Nanobody substitutions against a DUF2147 domain-containing protein

The target was a DUF2147 domain-containing protein, and the binder a 122-residue nanobody.

Target sequence: MRSIIIAAALALSAFTAQAAEPIEGNWKTASGATAQIAPCGGAYCVTLKSGKHNGKQIGKMSGSGESYKGEITDPETDKTYAGSGSVSGNSLKMRGCVMAVLCKTQTWSRL

Starting nanobody: QVQLQESGGGSVQPGGSLTLSCAASGYTISGYDVGWFRQAPGKENEGVAAIDADGGSTTYADSVKGRFTISRDNAKDTVYLRMNSLKPEDTAIYYCASLPSSGYSFLGNLYWGQGTQVTVSS

Predicted structure:
Amino acid sequence: MRSIIIAAALALSAFTAQAAEPIEGNWKTASGATAQIAPCGGAYCVTLKSGKHNGKQIGKMSGSGESYKGEITDPETDKTYAGSGSVSGNSLKMRGCVMAVLCKTQTWSRL
Amino acid sequence: QVQLQESGGGSVQPGGSLTLSCAASGYTISGYDVGWFRQAPGKENEGVAAIDADGGSTTYADSVKGRFTISRDNAKDTVYLRMNSLKPEDTAIYYCASLPSSGYSFLGNLYWGQGTQVTVSS
Repeated sequence: MRSIIIAAALALSAFTAQAAEPIEGNWKTASGATAQIAPCGGAYCVTLKSGKHNGKQIGKMSGSGESYKGEITDPETDKTYAGSGSVSGNSLKMRGCVMAVLCKTQTWSRL
Repeated sequence: QVQLQESGGGSVQPGGSLTLSCAASGYTISGYDVGWFRQAPGKENEGVAAIDADGGSTTYADSVKGRFTISRDNAKDTVYLRMNSLKPEDTAIYYCASLPSSGYSFLGNLYWGQGTQVTVSS
């Protein structure tokens, strides 16, 4: 009696969990509004979640870790500027510049 | 009634110096960050230098660093751009613009001047 045991190899699909980047989450802006930063199409979109401009996207940032670059939109004027973000723990420094020299920085706090 | 006016442009030989002035009227410049910008013929507008409202922080484009100095005199509502060691590539219309240091928006609207011509040629 010979039993042919066909061993089916289970292909284990490697499931890699992708950790959230430090920029992700809810932030209190300089005006006191809540801004949500979440993945969007390979970048991180900044959307206001409270205040006068609730629901408005005010940024789109690319990067990883603590350093991000992209665009920042002034919700009052709808003008878009070159922007950068730097995360340090519970602080996010959002910087917008006109032609690289005339810049403003706001510090947002993690909620 | 709010305006910026540039002055001090002109023609100089390479290696020469000019000082541009940006005078504010209708408002007090001390609450504003100020930048100098330029547009050369056939080129896009570019940033040259900027100074914050209290004069504590300055920024320069790499192409002018070490040659140009931005300064301000808030008592005269005036910002200056001292340009030394001028080169033919510095030929452009120079504009100043002001941006409120504080406000409700992330970046406020810029107030722009009319521009002053700088020509550097032999």

The site lay mainly on target strands, including Ile72, Tyr81 and the stretch from Met94 to Gln106, which turns through a hydrophobic loop. The nanobody's CDR3 lay against the strands, while its framework and CDR2 met target Val98 to Leu102. All structures and binding changes were computed by a predictive model, not measured.

Numbering is sequential along each chain rather than by an antibody scheme. Substitutions were always in the nanobody, and each mutant was compared with the parent, the best design up to that point.

1. Leu99→Val with Leu107→Phe, both in CDR3, ranked better and became the parent. Val99 kept leucine's contacts with target Leu102 and Lys104. Phe107 retained target Tyr81, Gly96 and Lys104, added Cys97, Val98 and Cys103, and formed a backbone hydrogen bond to Asp74. A broad ring plausibly covered this largely nonpolar patch better, though neither substitution was tested alone.

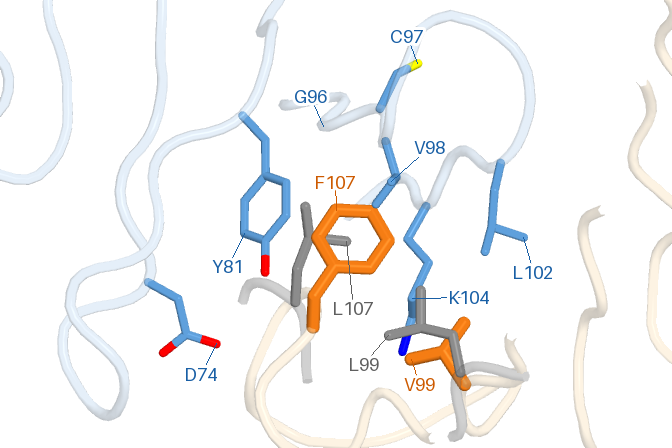
Leu107→Phe and Leu99→Val near target Tyr81, Val98 and Lys104, with old side chains gray, new ones orange and target residues blue. Here and below, any dashes link polar atoms that lie close in one sampled model; the description keeps to bonds found in a majority of the models.

2. Asp33→Phe in CDR1 plus Phe106→Trp in CDR3 was predicted to be helpful, and both were kept. Aspartate had only grazed the target, whereas Phe33 rested against its Leu102 and Lys104. Trp106 preserved phenylalanine's contacts, including target Ile72, Met94 and Gly96, and extended to Tyr81 and Asp74, with a backbone hydrogen bond to the latter. Both substitutions probably buried more surface.

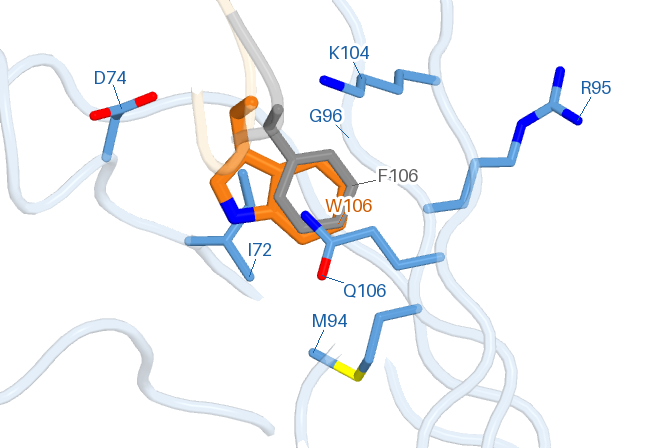
Phe106→Trp among target Ile72, Asp74, Met94 and Gly96.

3. Ala50→Lys in CDR2 with Trp106→Asn ranked far worse, and no reliable complex emerged. Ala50 had sat against target Val101 and Leu102, poor neighbours for a charge, and asparagine offered little of tryptophan's nonpolar surface. Either could have been responsible.

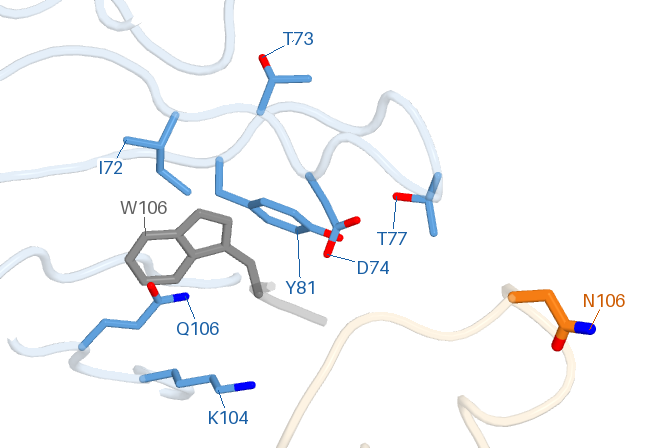
Trp106→Asn overlaid on the parent's pose, near target Ile72, Asp74 and Tyr81.

4. Gly31→Asn in CDR1 with Trp106→Phe was predicted to be harmful. Nanobody position 31 made no consistent contact in either form. Phe106 gave up target Asp74 and Tyr81, making the smaller ring the likelier cause.

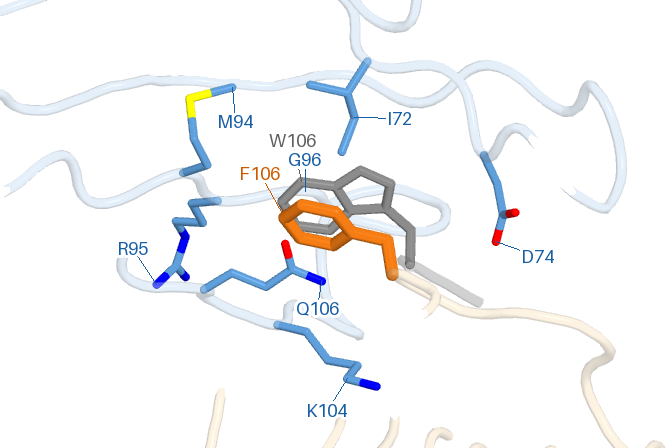
Trp106→Phe beside target Ile72, Asp74 and Met94.

5. Ala50→Phe and Tyr104→Gln, the latter in CDR3, together ranked much worse. The model could not place this mutant with confidence. A ring at position 50 may have crowded target Val101 and Leu102, while glutamine removed the ring that had leaned on target Glu76.

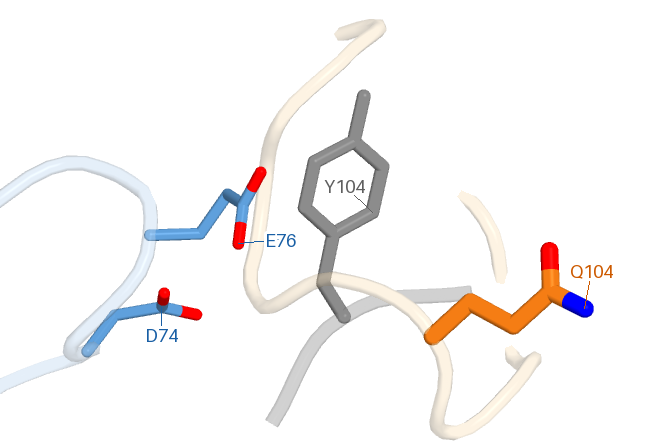
Tyr104→Gln superimposed on the parent's pose, beside target Asp74 and Glu76.

6. Combining Tyr104→Glu, Ser105→Thr and Phe107→Val was predicted to be very harmful, leaving the binding mode uncertain. Glu104 would have brought negative charge near target Glu76, and valine was probably too short for Phe107's patch. The effect of Thr105, replacing a serine beside target Pro75, could not be separated.

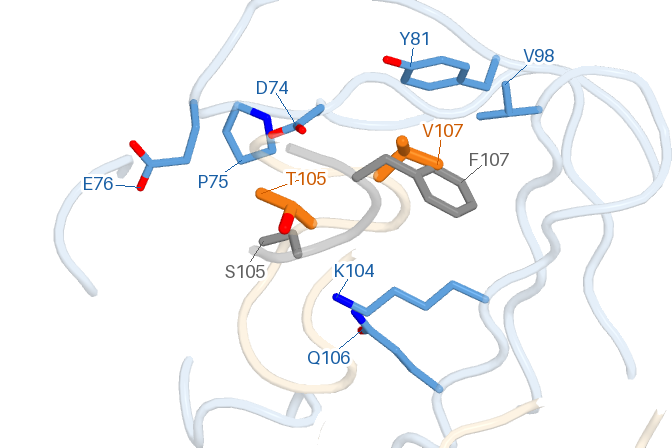
Phe107→Val and Ser105→Thr near target Pro75, Tyr81 and Val98.

7. Phe107→Ile alone ranked far worse. Isoleucine still touched target Tyr81, Val98 and Lys104, but lost Gly96, Cys97, Leu102, Cys103 and the backbone hydrogen bond to Asp74. Hydrophobicity was evidently not enough: a side chain branched close to the backbone seemed unable to spread across the strands as the flat ring had.

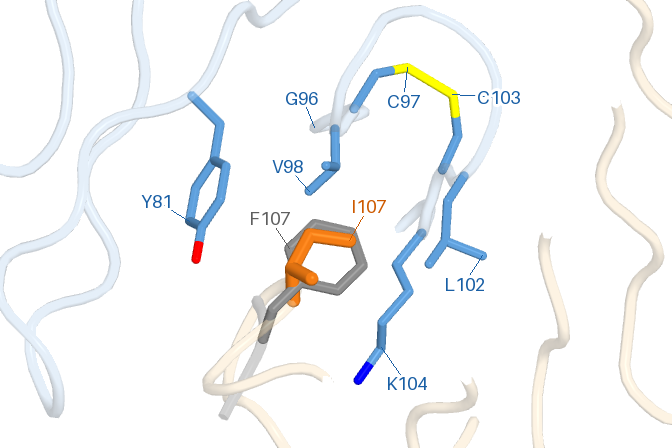
Phe107→Ile amid target Tyr81, Gly96, Val98 and Cys103.

8. With Ser105→Trp and Trp106→Leu, the mutant ranked worse. Trp105 kept serine's contact with target Pro75 and reached Ile58 and Trp108. Leu106, however, packed only against target Ile72, abandoning Tyr81 and Met94 to Gly96. That loss may have outweighed any gain next door.

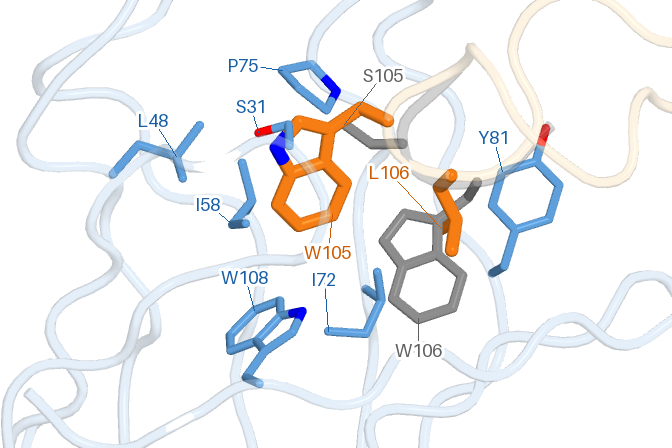
Trp106→Leu and Ser105→Trp near target Ile58, Ile72, Pro75 and Trp108.

9. Thr59→Ile in CDR2, Tyr104→Val and Phe107→Thr were jointly predicted to be strongly harmful. No dependable pose was found. Thr59 had touched target Val101 and Tyr104 target Glu76, but the earlier isoleucine result made the small, branched Thr107 the leading suspect.

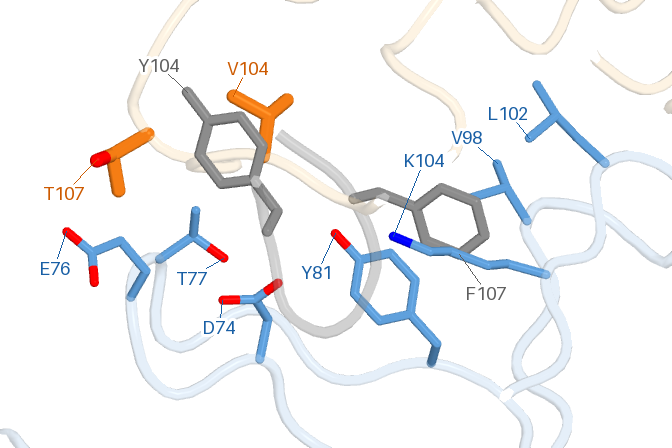
Phe107→Thr and Tyr104→Val laid onto the parent's pose, near target Glu76, Tyr81 and Val98.

10. Trp106→Phe with Phe107→Pro ranked far below the parent. Pro107 packed against only target Tyr81, Gly96 and Val98, and both positions lost their backbone hydrogen bonds. Proline lacks an amide hydrogen and restricts the backbone, so it may also have displaced its neighbour.

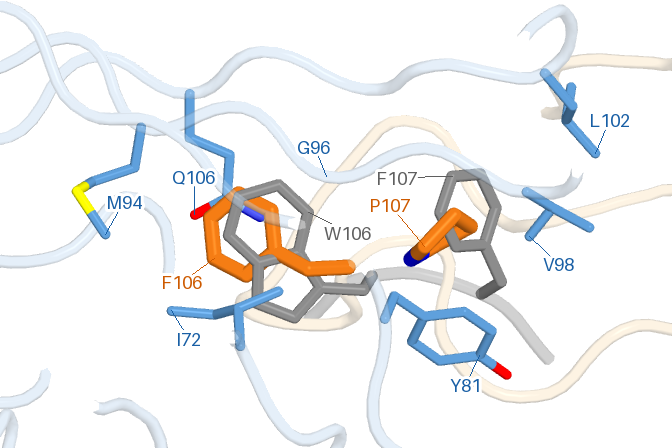
Trp106→Phe and Phe107→Pro near target Ile72, Tyr81, Met94 and Val98.

11. Three CDR3 substitutions, Ser101→Ile, Ser105→Tyr and Leu110→Phe, ranked better and were carried forward. Ile101 packed against target Lys104 and made a backbone hydrogen bond to it, where serine had been marginal. Tyr105 added target Ser31 and a backbone bond to Lys104. Phe110 settled onto target Val98 and Leu102, which leucine had merely brushed. Larger side chains apparently filled out the interface's edges, with individual contributions unresolved.

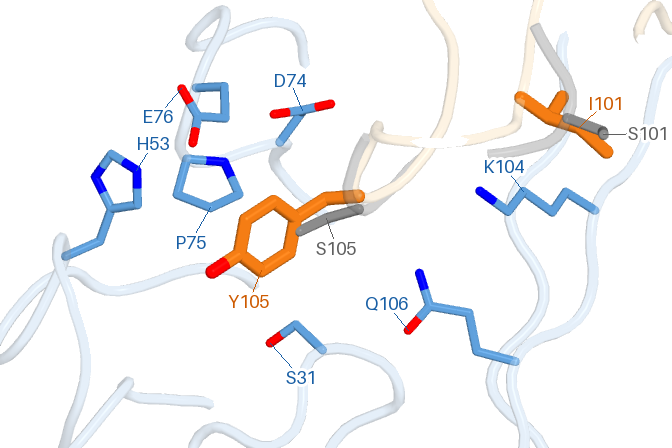
Ser105→Tyr and Ser101→Ile near target Ser31, Pro75 and Lys104.

12. Val99→Tyr, Phe107→Thr and Phe110→Met were predicted to be severely harmful, with no trustworthy arrangement of the two chains. All three parent residues had touched target Leu102. Losing the ring at 107 was again a likely cause, and tyrosine may have been too bulky at 99.

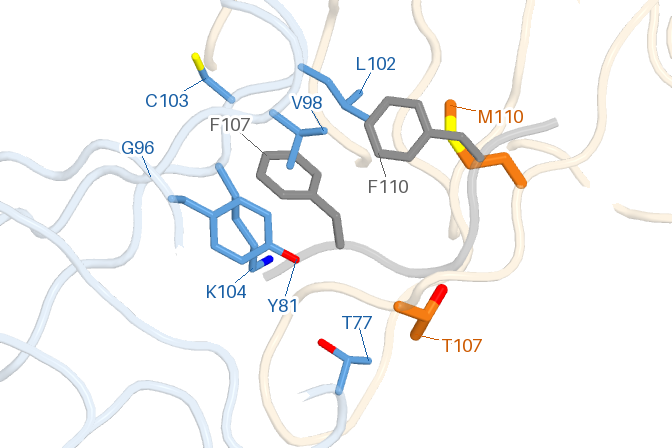
Phe107→Thr and Phe110→Met near target Tyr81, Val98 and Leu102.

13. The reversion Tyr105→Ser ranked far worse. Serine lost target Ser31, Pro75 and the backbone hydrogen bond to Gln106, and nanobody Tyr104 lost its backbone bond to target Lys104. Since serine had served in earlier parents, the need for a larger residue seemed to depend on the surrounding substitutions.

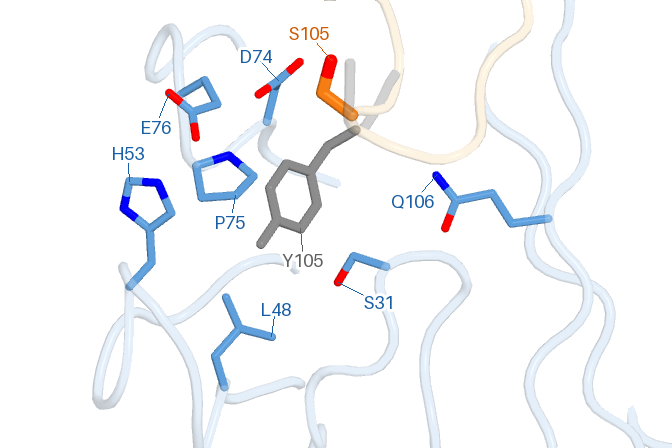
Tyr105→Ser near target Ser31, Pro75 and Gln106.

14. Phe33→Tyr and Gly35→Leu in CDR1, with Tyr105→Lys, were predicted to be harmless but no improvement, so the parent stayed. Tyr33 kept target Leu102 and Lys104, and Leu35 packed against Leu102, which glycine had hardly reached. Lys105 exchanged target Pro75 for Ala30 while keeping Ser31 and the backbone bond to Gln106. Its long chain may have partly stood in for the ring, or gains and losses may have cancelled.

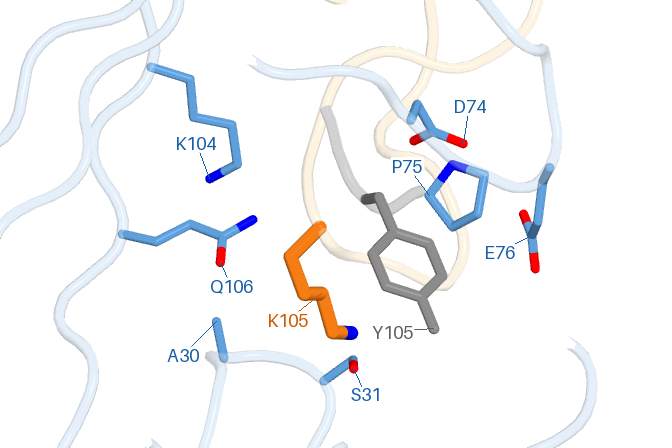
Tyr105→Lys near target Ala30, Ser31 and Pro75.

15. Tyr105→Phe on its own was predicted to be helpful and gave the new parent. The ring kept target Ser31 and Pro75 and gained Thr29, Leu48, Ile58 and Trp108, while a backbone hydrogen bond to Glu76 replaced that to Lys104. Without a hydroxyl, which is costly to bury unpaired, the ring could presumably enter this mostly hydrophobic pocket.

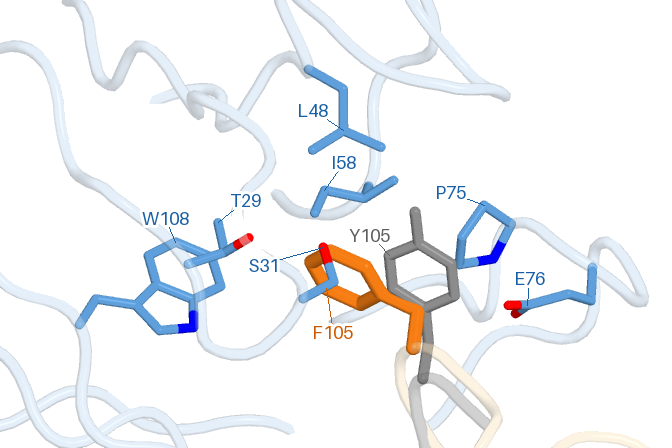
Tyr105→Phe among target Thr29, Leu48, Ile58, Pro75 and Trp108.

16. Gly35→Trp with Ala50→Ser ranked much worse. Trp35 reached target Leu102, but Ser50 lost alanine's contacts with Val101 and Leu102. Nanobody Phe37 and Thr59 also lost their hold on those residues. The bulky tryptophan may have pushed this part of the target away, or serine may have been too polar for it.

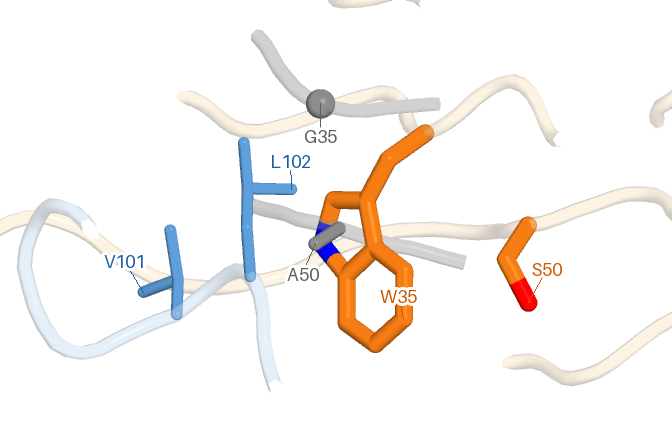
Gly35→Trp and Ala50→Ser beside target Val101 and Leu102.

17. Phe33→Gln, Ile101→Gln and Ser102→Lys ranked better and were retained. Gln33 preserved the packing against target Leu102 and Lys104 and added a hydrogen bond to the backbone of Cys103, which a phenyl ring cannot make. Gln101 formed a backbone bond to target Lys104, with which isoleucine by then had little contact. Like serine, Lys102 had no persistent partner, so contacts did not explain any contribution from it.

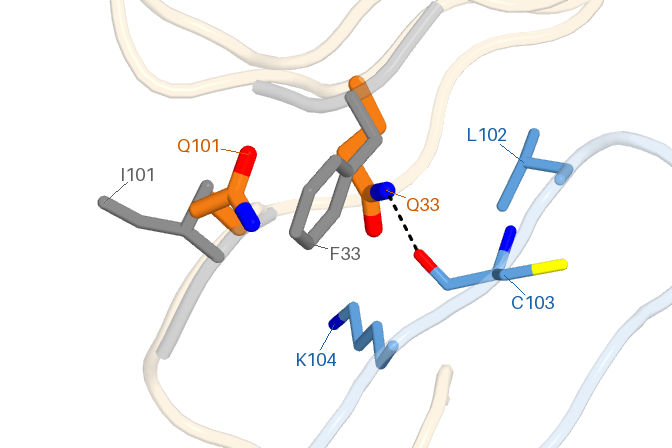
Phe33→Gln and Ile101→Gln beside target Leu102, Cys103 and Lys104.

Mutant 17 was the best overall, ranking far better than the start, with a confidently predicted interface. It carried Asp33→Gln, Leu99→Val, Ser101→Gln, Ser102→Lys, Ser105→Phe, Phe106→Trp, Leu107→Phe and Leu110→Phe.

Final nanobody: QVQLQESGGGSVQPGGSLTLSCAASGYTISGYQVGWFRQAPGKENEGVAAIDADGGSTTYADSVKGRFTISRDNAKDTVYLRMNSLKPEDTAIYYCASVPQKGYFWFGNFYWGQGTQVTVSS

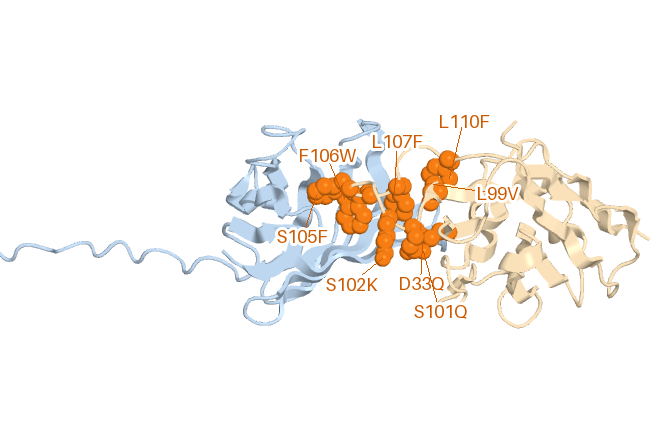
The final complex, with the target pale blue, the nanobody pale orange and side chains that differ from the start as orange spheres.

Against this target, the predictions favored consecutive aromatic residues in CDR3: Phe105 in the pocket lined by target Leu48, Ile58 and Trp108, Trp106 over target Ile72 and Met94 to Gly96, and Phe107 across target Tyr81, Val98 and Cys103. Backbone hydrogen bonds to target Asp74, Glu76, Lys104 and Gln106 accompanied this packing. Single substitutions supported the choices at 105 and 107. The evidence for Trp106, for Phe110 against target Val98 and for a hydrogen-bonding glutamine at 33 came only from combinations.

The predictions disfavored branched residues or proline in place of Phe107, smaller side chains at 106, and a return to serine at 105. Every mutant that replaced nanobody Ala50 or Tyr104 also ranked far worse, although each carried other substitutions. The cautious reading was to keep the ring at 104 beside target Glu76, and a small nonpolar residue at 50 against target Val101 and Leu102.